Target, ribonuclease P protein component 2 from an unclassified Candidatus Micrarchaeota archaeon: MKPTMRFKQRYILFEVNGNENASLTEKEVRDFIFESLLSFFGEEGFARLAFKLISYDNNKKRGILRCERSIVGQFIASFALCGGIGGKNARIECLQTSGTIRKLASEVKKASSQAKP

Starting antibody Fv: VH: QVQLVESGGGVVQPGRSLRLSCASSGFTFSSFNMHWVRQPPGKGLEWVAFIRNDGSKKYYSDSVKGRFTISRDNSKNTVYLQMNSLRAEDTALYYCARSLGKGPKGALRGYWGQGTLVTVSS VL: EIVLTQSPSSLSASVQDRVTITCRASQVINYALAWFQQKPGKAPKLLIYAADRLQSGVPSRFRGSGSGTDFTLTISSLQPEDFATYYCQQLFSHPRTFGGGTKVDIK

Computed backbone of the complex, before any changes:
Amino acid sequence: MKPTMRFKQRYILFEVNGNENASLTEKEVRDFIFESLLSFFGEEGFARLAFKLISYDNNKKRGILRCERSIVGQFIASFALCGGIGGKNARIECLQTSGTIRKLASEVKKASSQAKP
Amino acid sequence: QVQLVESGGGVVQPGRSLRLSCASSGFTFSSFNMHWVRQPPGKGLEWVAFIRNDGSKKYYSDSVKGRFTISRDNSKNTVYLQMNSLRAEDTALYYCARSLGKGPKGALRGYWGQGTLVTVSS
Amino acid sequence: EIVLTQSPSSLSASVQDRVTITCRASQVINYALAWFQQKPGKAPKLLIYAADRLQSGVPSRFRGSGSGTDFTLTISSLQPEDFATYYCQQLFSHPRTFGGGTKVDIK
Repeated sequence: MKPTMRFKQRYILFEVNGNENASLTEKEVRDFIFESLLSFFGEEGFARLAFKLISYDNNKKRGILRCERSIVGQFIASFALCGGIGGKNARIECLQTSGTIRKLASEVKKASSQAKP
Repeated sequence: QVQLVESGGGVVQPGRSLRLSCASSGFTFSSFNMHWVRQPPGKGLEWVAFIRNDGSKKYYSDSVKGRFTISRDNSKNTVYLQMNSLRAEDTALYYCARSLGKGPKGALRGYWGQGTLVTVSS
Repeated sequence: EIVLTQSPSSLSASVQDRVTITCRASQVINYALAWFQQKPGKAPKLLIYAADRLQSGVPSRFRGSGSGTDFTLTISSLQPEDFATYYCQQLFSHPRTFGGGTKVDIK
């Protein structure tokens, strides 16, 4: 048995998209993440998830999740299969994954510094 | 409305058996894991047993392992607890509980029955 | 098994007091912690799931916090209907376990 699930983590850069996303609170986004994971993984699977919402910027509608590498695809799928956040026309989209948070932070800074209005 | 109704409790002598039932309604029973939790009079809550929604996994507290068997019949929306070799310390109010999950209106909820009393005394 | 240590075991408080109850797990349980309220003669009622998620229909004066091993239930302004016994439960692994309970009485 490989211990990769216990030793390797993956970071997911995500964005909240949709024409009603501006009205969402951080709590609504966080609640959606937890409810989606519970729905997808069930009581037993959810209980054993070693995940963390590392950061979420409600102004930019972007955040970073950490999970075990082996379940990144399932995390992404759980958000895609659920309805709108807080009952609104808004959903989570995965933009990028990385083995380090530093790479994702760099990509956010790079995109922000290069953005044209 | 979600309902869980326990039955089958009573007064029995040590060493005897009882079978508890928990009839459910108001939700898709086959989608949810079920638990038994007990509470001795005047004491705290003690988890007793778990059964997965499809019956494929069962777990027991150490205090009842080997004596109690949880089962379910999804066609009857019912979970059971077969209690063999009863002891005085098994005296408690036995609750049936549905696992956490979405309720009929989509909000995440936990649901418990009102319990059935089992008294084991000589 | 995972031991949950609740404190205090009991407390006396007045209406409108802030009440804080703690639950410590003997090992990391991530967010897999629920809080229940139980009044005499009634079944337990779920208040908080996933450590800090308020169940629908539960007043906003109830707040859960924490992750990992240290968890807190706070009642920001105690109401007459909040005098009850409160339990934490871990849902991380089998066997499931409850804390020993915290009885909140009228001062």

The site was mostly helical. It combined acidic residues (D31, E35, E43, E44) and basic ones (R30, R48) with nonpolar F34, L38, F46 and A47, followed by a loop from L49 to F51. Binder residues carry a VH or VL prefix and are numbered sequentially along each chain; unprefixed residues belong to the target.

All structures and outcomes here came from computation, and no affinity was measured. Each design was made from, and compared with, the best one so far, called the parent.

The first design combined VL Y31W and VL H94Q. In CDR-L1, VL Y31 lay against F34 and F51, while VL H94 only grazed E44. The computed result was weaker binding. The model could not place the variant reliably. Tryptophan may have been too bulky between the phenylalanines, but the swaps were not tested separately.

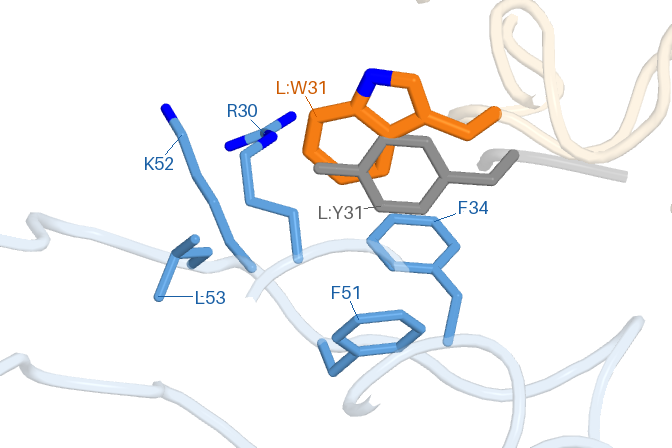
VL Y31W near target R30, F34, F51, K52 and L53, with the old side chain gray, the new one orange and target residues blue. Throughout, dashed lines are the polar contacts of just the one model drawn; the text counts only contacts that most of the models share.

Next came VH R52W and VL A32V. VH R52 in CDR-H2 formed a salt bridge with E44, and VL A32 sat against A47. The predicted effect on binding was negative, and the pose became uncertain. Tryptophan could have crowded its neighbours, or branched valine could have spoiled the close fit between alanines.

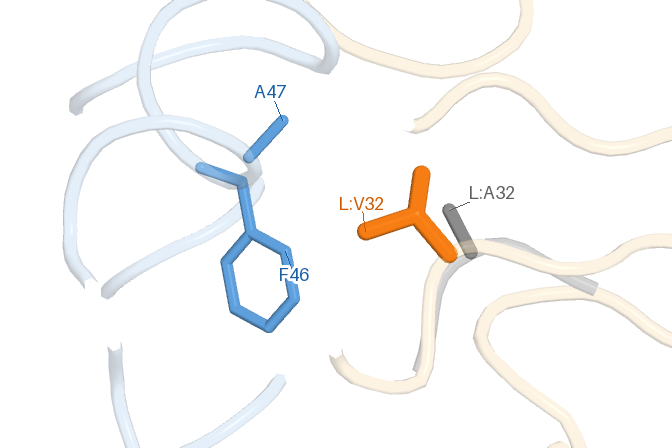
VL A32V with target F46 and A47.

VH A107S was paired with VL D52S. VH A107 in CDR-H3 had no lasting target contact, and VL D52 in CDR-L2 just reached R30. With these swaps, the Fv was expected to bind better, and it became the parent. Neither serine held a steady contact, but VH R109 gained a salt bridge to E35 and VL F92 met R48, while VH L108 left L38. The benefit may have come from loop rearrangement or from bringing less negative charge to an acidic site.

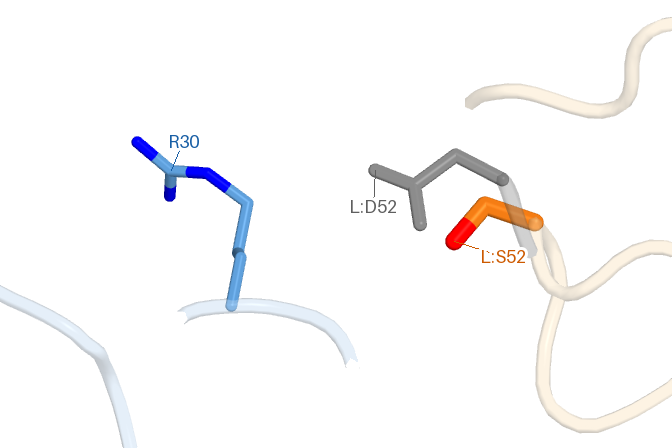
VL D52S with target R30.

VL L91G removed a CDR-L3 side chain that rested against E43. Under this swap, modelled binding was worse. The glycine only brushed A47, and the bridge from VH R109 to E35 disappeared. Glycine probably left a gap and loosened the loop.

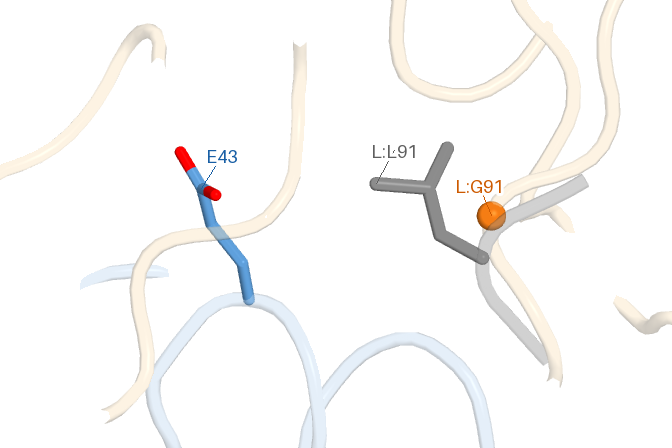
VL L91G with target E43.

The following design carried VL N30T and VL Y49S. VL N30 hydrogen-bonded to the backbone of A47 and L49, and the framework residue VL Y49 lay along E35 and L38, hydrogen-bonding to E35. Following these swaps, the target was predicted to be bound far less well than by the parent. No dependable pose emerged. Threonine lacks the amide and serine lacks the ring, so either loss could have been responsible.

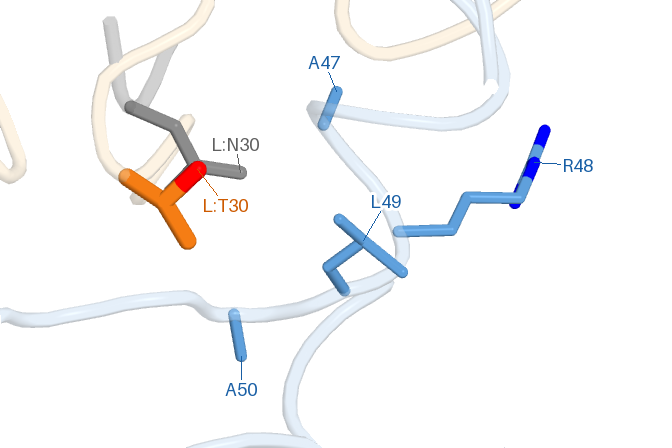
VL N30T with target A47, R48, L49 and A50.

VH R109L and VL R53I replaced two arginines. VH R109 bridged to E35 and touched L38; VL R53 in CDR-L2 lay across D31 and F34 and formed salt bridges with D31 and E35. By prediction, the pair left the Fv binding far less tightly, with no settled position on the target. Removing both positive charges near E35 may have been too much, or isoleucine may have fitted poorly.

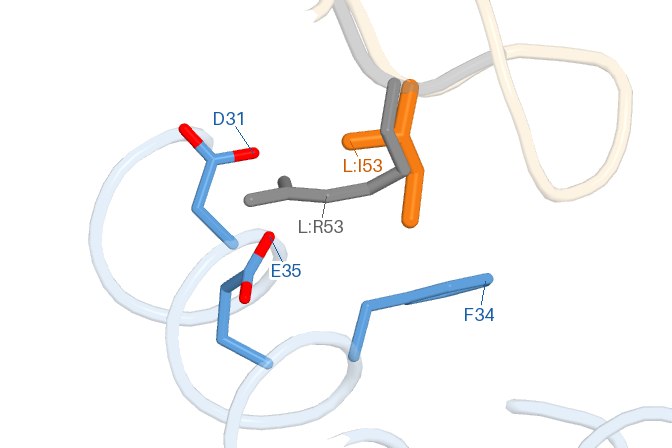
VL R53I, with the variant laid onto the earlier design's pose, beside target D31, F34 and E35.

VL R53Y changed only the arginine facing D31, F34 and E35. The calculation gave much weaker binding, and the pose was again unreliable. This swap alone was therefore enough to do harm. A broad, rigid ring perhaps could not follow the helix surface as the flexible arginine had.

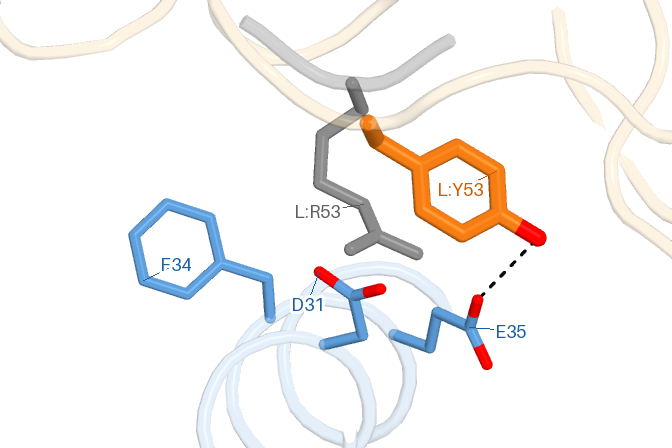
VL R53Y with target D31, F34 and E35.

VL N30R went in with VL H94Y. The asparagine bonded to the backbone of A47 and L49, and the histidine had only marginal contact with E44. The predicted effect was strongly negative, and the complex could not be modelled with confidence. Both swaps of VL N30 had now accompanied large losses, suggesting that its short amide suited the exposed backbone, though neither was made alone.

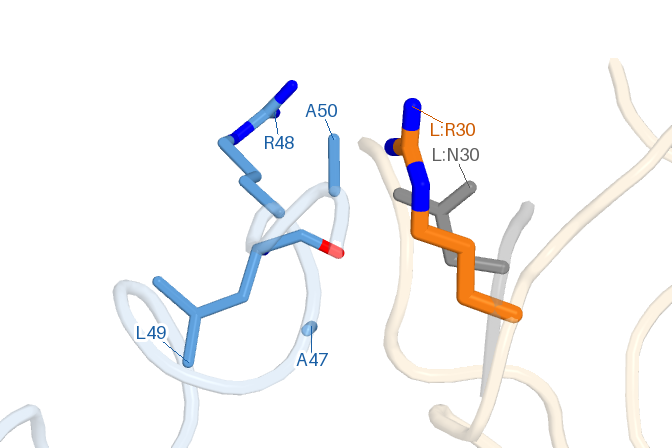
VL N30R with target A47, R48, L49 and A50.

VL Y49W enlarged the ring that covered E35 and L38 and hydrogen-bonded to E35. With tryptophan there, the Fv was expected to bind better, making this the parent. The hydrogen bond was gone, but the indole reached F34 as well as E35 and L38. VL A50 also met F34, while VL F92 lost A47. Wider nonpolar coverage plausibly compensated for the bond in this setting.

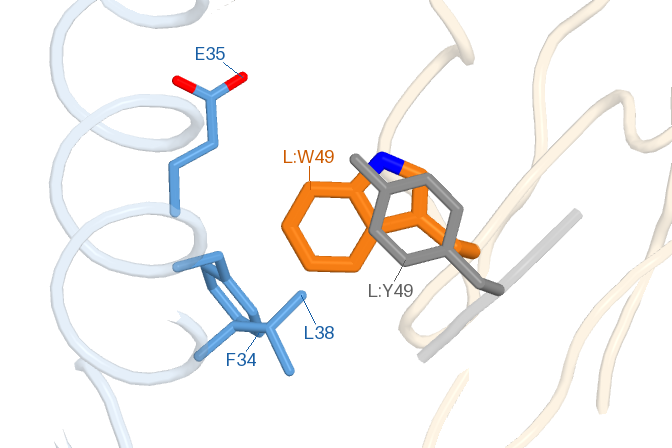
VL Y49W with target F34, E35 and L38.

VL R53L returned to the arginine, which in this parent touched D31 and F34 and bridged to D31. Under this swap, computed binding was better, and it was carried forward. Leucine lay against D31, F34 and E35. VL F92 regained A47, while VL W49 and VL A50 lost F34. The charge was thus dispensable here, and shape seemed to matter: leucine is slimmer than tyrosine and branches further from the backbone than isoleucine. Those earlier swaps, however, had a different parent, and the isoleucine came with a second change.

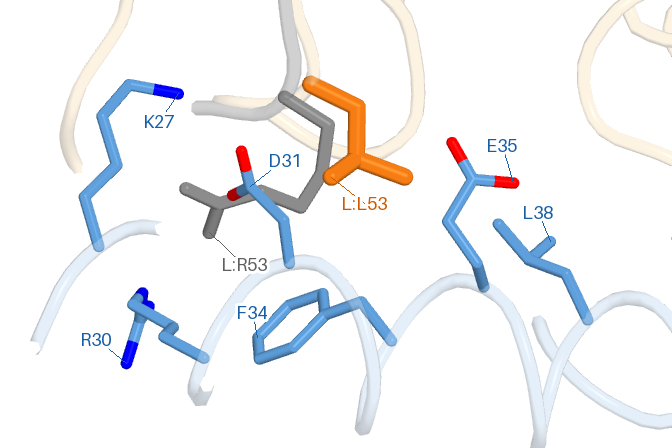
VL R53L with target K27, R30, D31, F34, E35 and L38.

VH K102M altered a CDR-H3 lysine that only skimmed F40 and G42. Following the swap, the target was predicted to be bound less well than by the parent. Methionine made contact with S39, so the contacts did not explain the decline. The lysine's charge may have helped at a distance on this acidic surface.

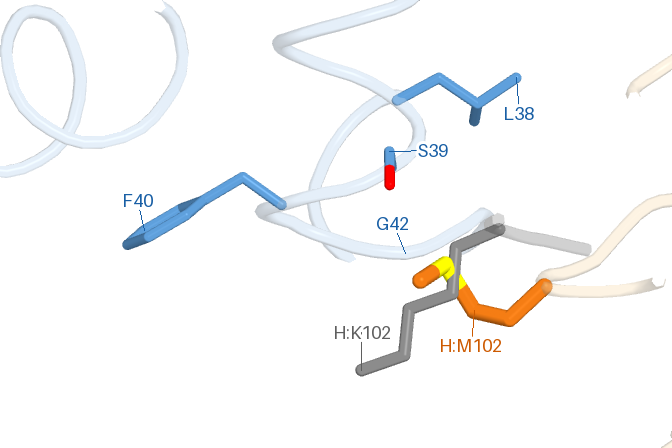
VH K102M with target L38, S39, F40 and G42.

VH F50V was combined with VL I29Y. VH F50 in CDR-H2 pressed against E44, and VL I29 in CDR-L1 made slight contact with A47. In the model, these swaps left the Fv binding far less tightly. Neither new residue kept a target contact. VL F92 lost A47 and R48, including its backbone hydrogen bond, although VH L108 picked up E35 and L38. A cavity left by valine or a loop distorted by tyrosine could have shifted the interface.

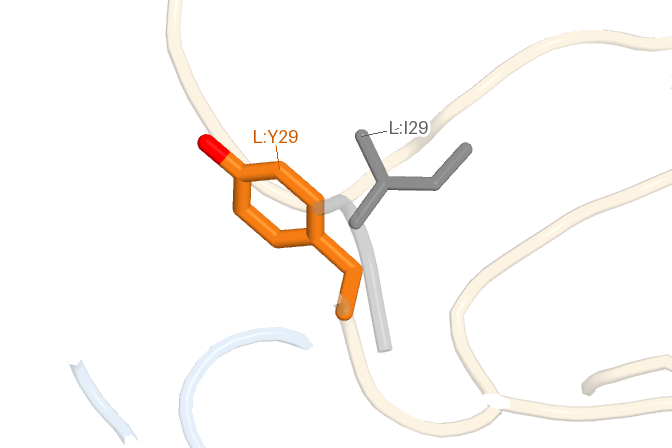
VL I29Y, with no target residue close enough to be drawn.

Another design joined VH N53D to the reversion VL W49Y. VH N53 had no steady target contact, and VL W49 by now rested only on L38. The computed result was tighter binding, and this became the parent. Tyrosine restored the hydrogen bond to E35 and lay against both E35 and L38, while VH L100 and VL L91 closed onto E43. The aspartate made no lasting contact. With VL L53 covering F34, the larger ring had perhaps lost its advantage, though an indirect contribution from VH N53D remained possible.

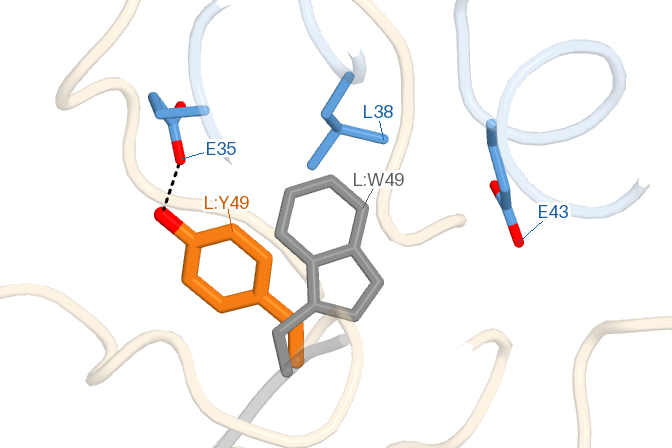
VL W49Y with target E35, L38 and E43.

VH R52L removed the arginine that bridged to E44. The predicted effect was roughly neutral, so the parent was kept. Leucine found no steady partner, but VL R96 formed a bridge to E44 and VH S99 hydrogen-bonded to E43. These apparently compensated, hinting that the earlier design with VH R52W had suffered from more than a lost salt bridge.

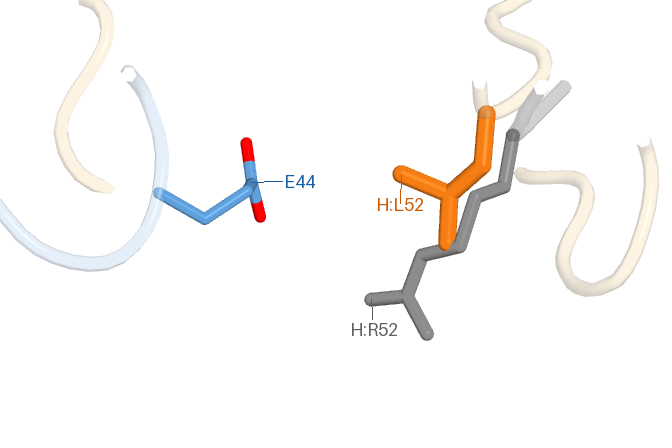
VH R52L with target E44.

VH G106S was tried with VL F92Y. The CDR-H3 glycine had no stable contact; VL F92 lay against A47 and R48, with a backbone hydrogen bond to R48. With both swaps, the Fv was expected to bind about equally well, and the parent stayed. Tyrosine kept those contacts and added a hydrogen bond to R48, VH G103 and VH R109 bonded to S39, and the serine remained out of contact. The new bonds may merely have replaced bonds to water.

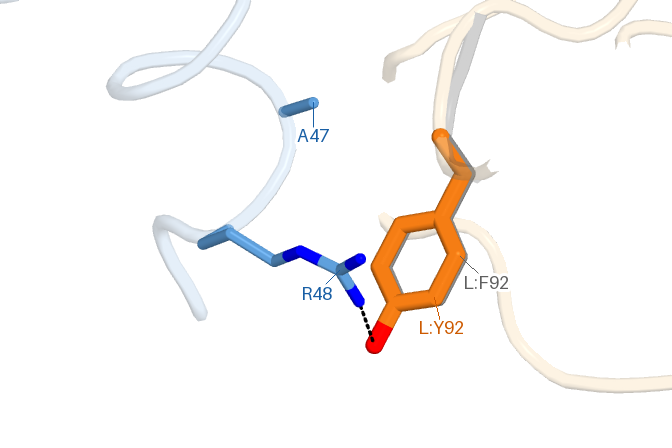
VL F92Y with target A47 and R48.

VL R96K shortened the CDR-L3 residue that bridged to E43. Under this swap, modelled binding was essentially unaffected, and the parent was retained. Lysine held no steady contact and VL L91 lost E43, but VH S99 hydrogen-bonded to that glutamate, possibly offsetting the losses.

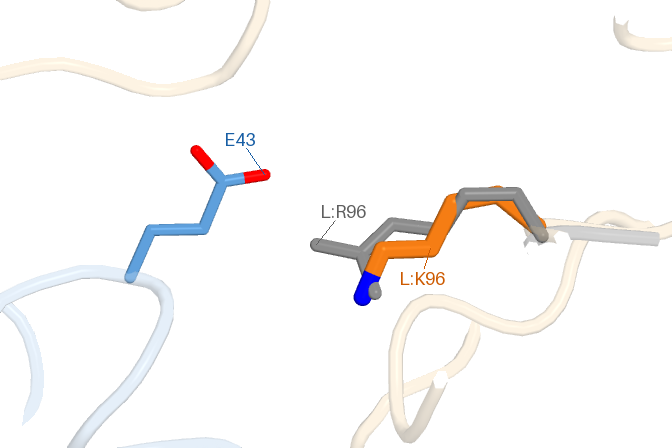
VL R96K with target E43.

The best design overall was the one produced by VH N53D and VL W49Y. It differed from the start by VH N53D, VH A107S, VL D52S and VL R53L, had a confidently modelled interface, and was predicted to bind far better.

Final sequence: VH: QVQLVESGGGVVQPGRSLRLSCASSGFTFSSFNMHWVRQPPGKGLEWVAFIRDDGSKKYYSDSVKGRFTISRDNSKNTVYLQMNSLRAEDTALYYCARSLGKGPKGSLRGYWGQGTLVTVSS VL: EIVLTQSPSSLSASVQDRVTITCRASQVINYALAWFQQKPGKAPKLLIYAASLLQSGVPSRFRGSGSGTDFTLTISSLQPEDFATYYCQQLFSHPRTFGGGTKVDIK

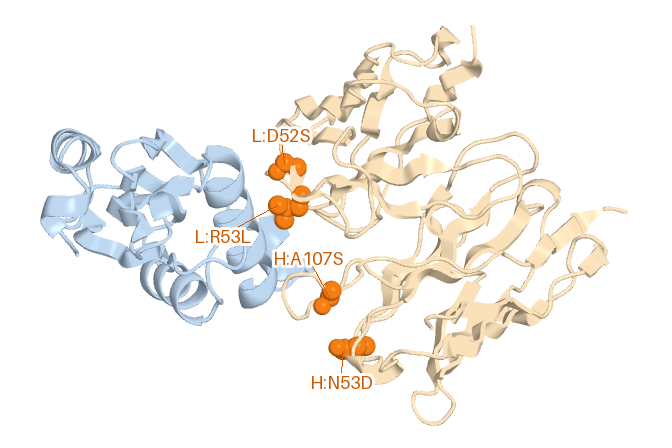
The final complex, with the target pale blue, the binder pale orange and side chains that differ from the start shown as orange spheres.

The predictions favored close, largely nonpolar coverage of the helical face, led by VL. That meant leucine at VL 53 against D31, F34 and E35, with an aromatic ring at VL 49 over E35 and L38, preferably tyrosine once that leucine was present. VL L91 covered E43, and either phenylalanine or tyrosine at VL 92 suited A47 and R48. The best design also kept VL N30 bonded to the target backbone, VL Y31 against F34, F46 and F51, and small VL A32 against A47, although these were only changed in paired swaps.

Among polar positions, the predictions favored keeping CDR-H3 basic, with VH K102 retained and VH R109 bridging to E35. Serine at VL 52, also introduced in a pair, ended up bonded to R30. The salt bridges from VH R52 and VL R96 were each replaceable when neighbours took over. The swaps to avoid were tyrosine at VL 53, glycine at VL 91 and methionine at VH 102. Less certainly, the predictions also disfavored bulkier CDR-L1 residues, replacement of VL N30, and loss of the rings at VL 49 and VH 50.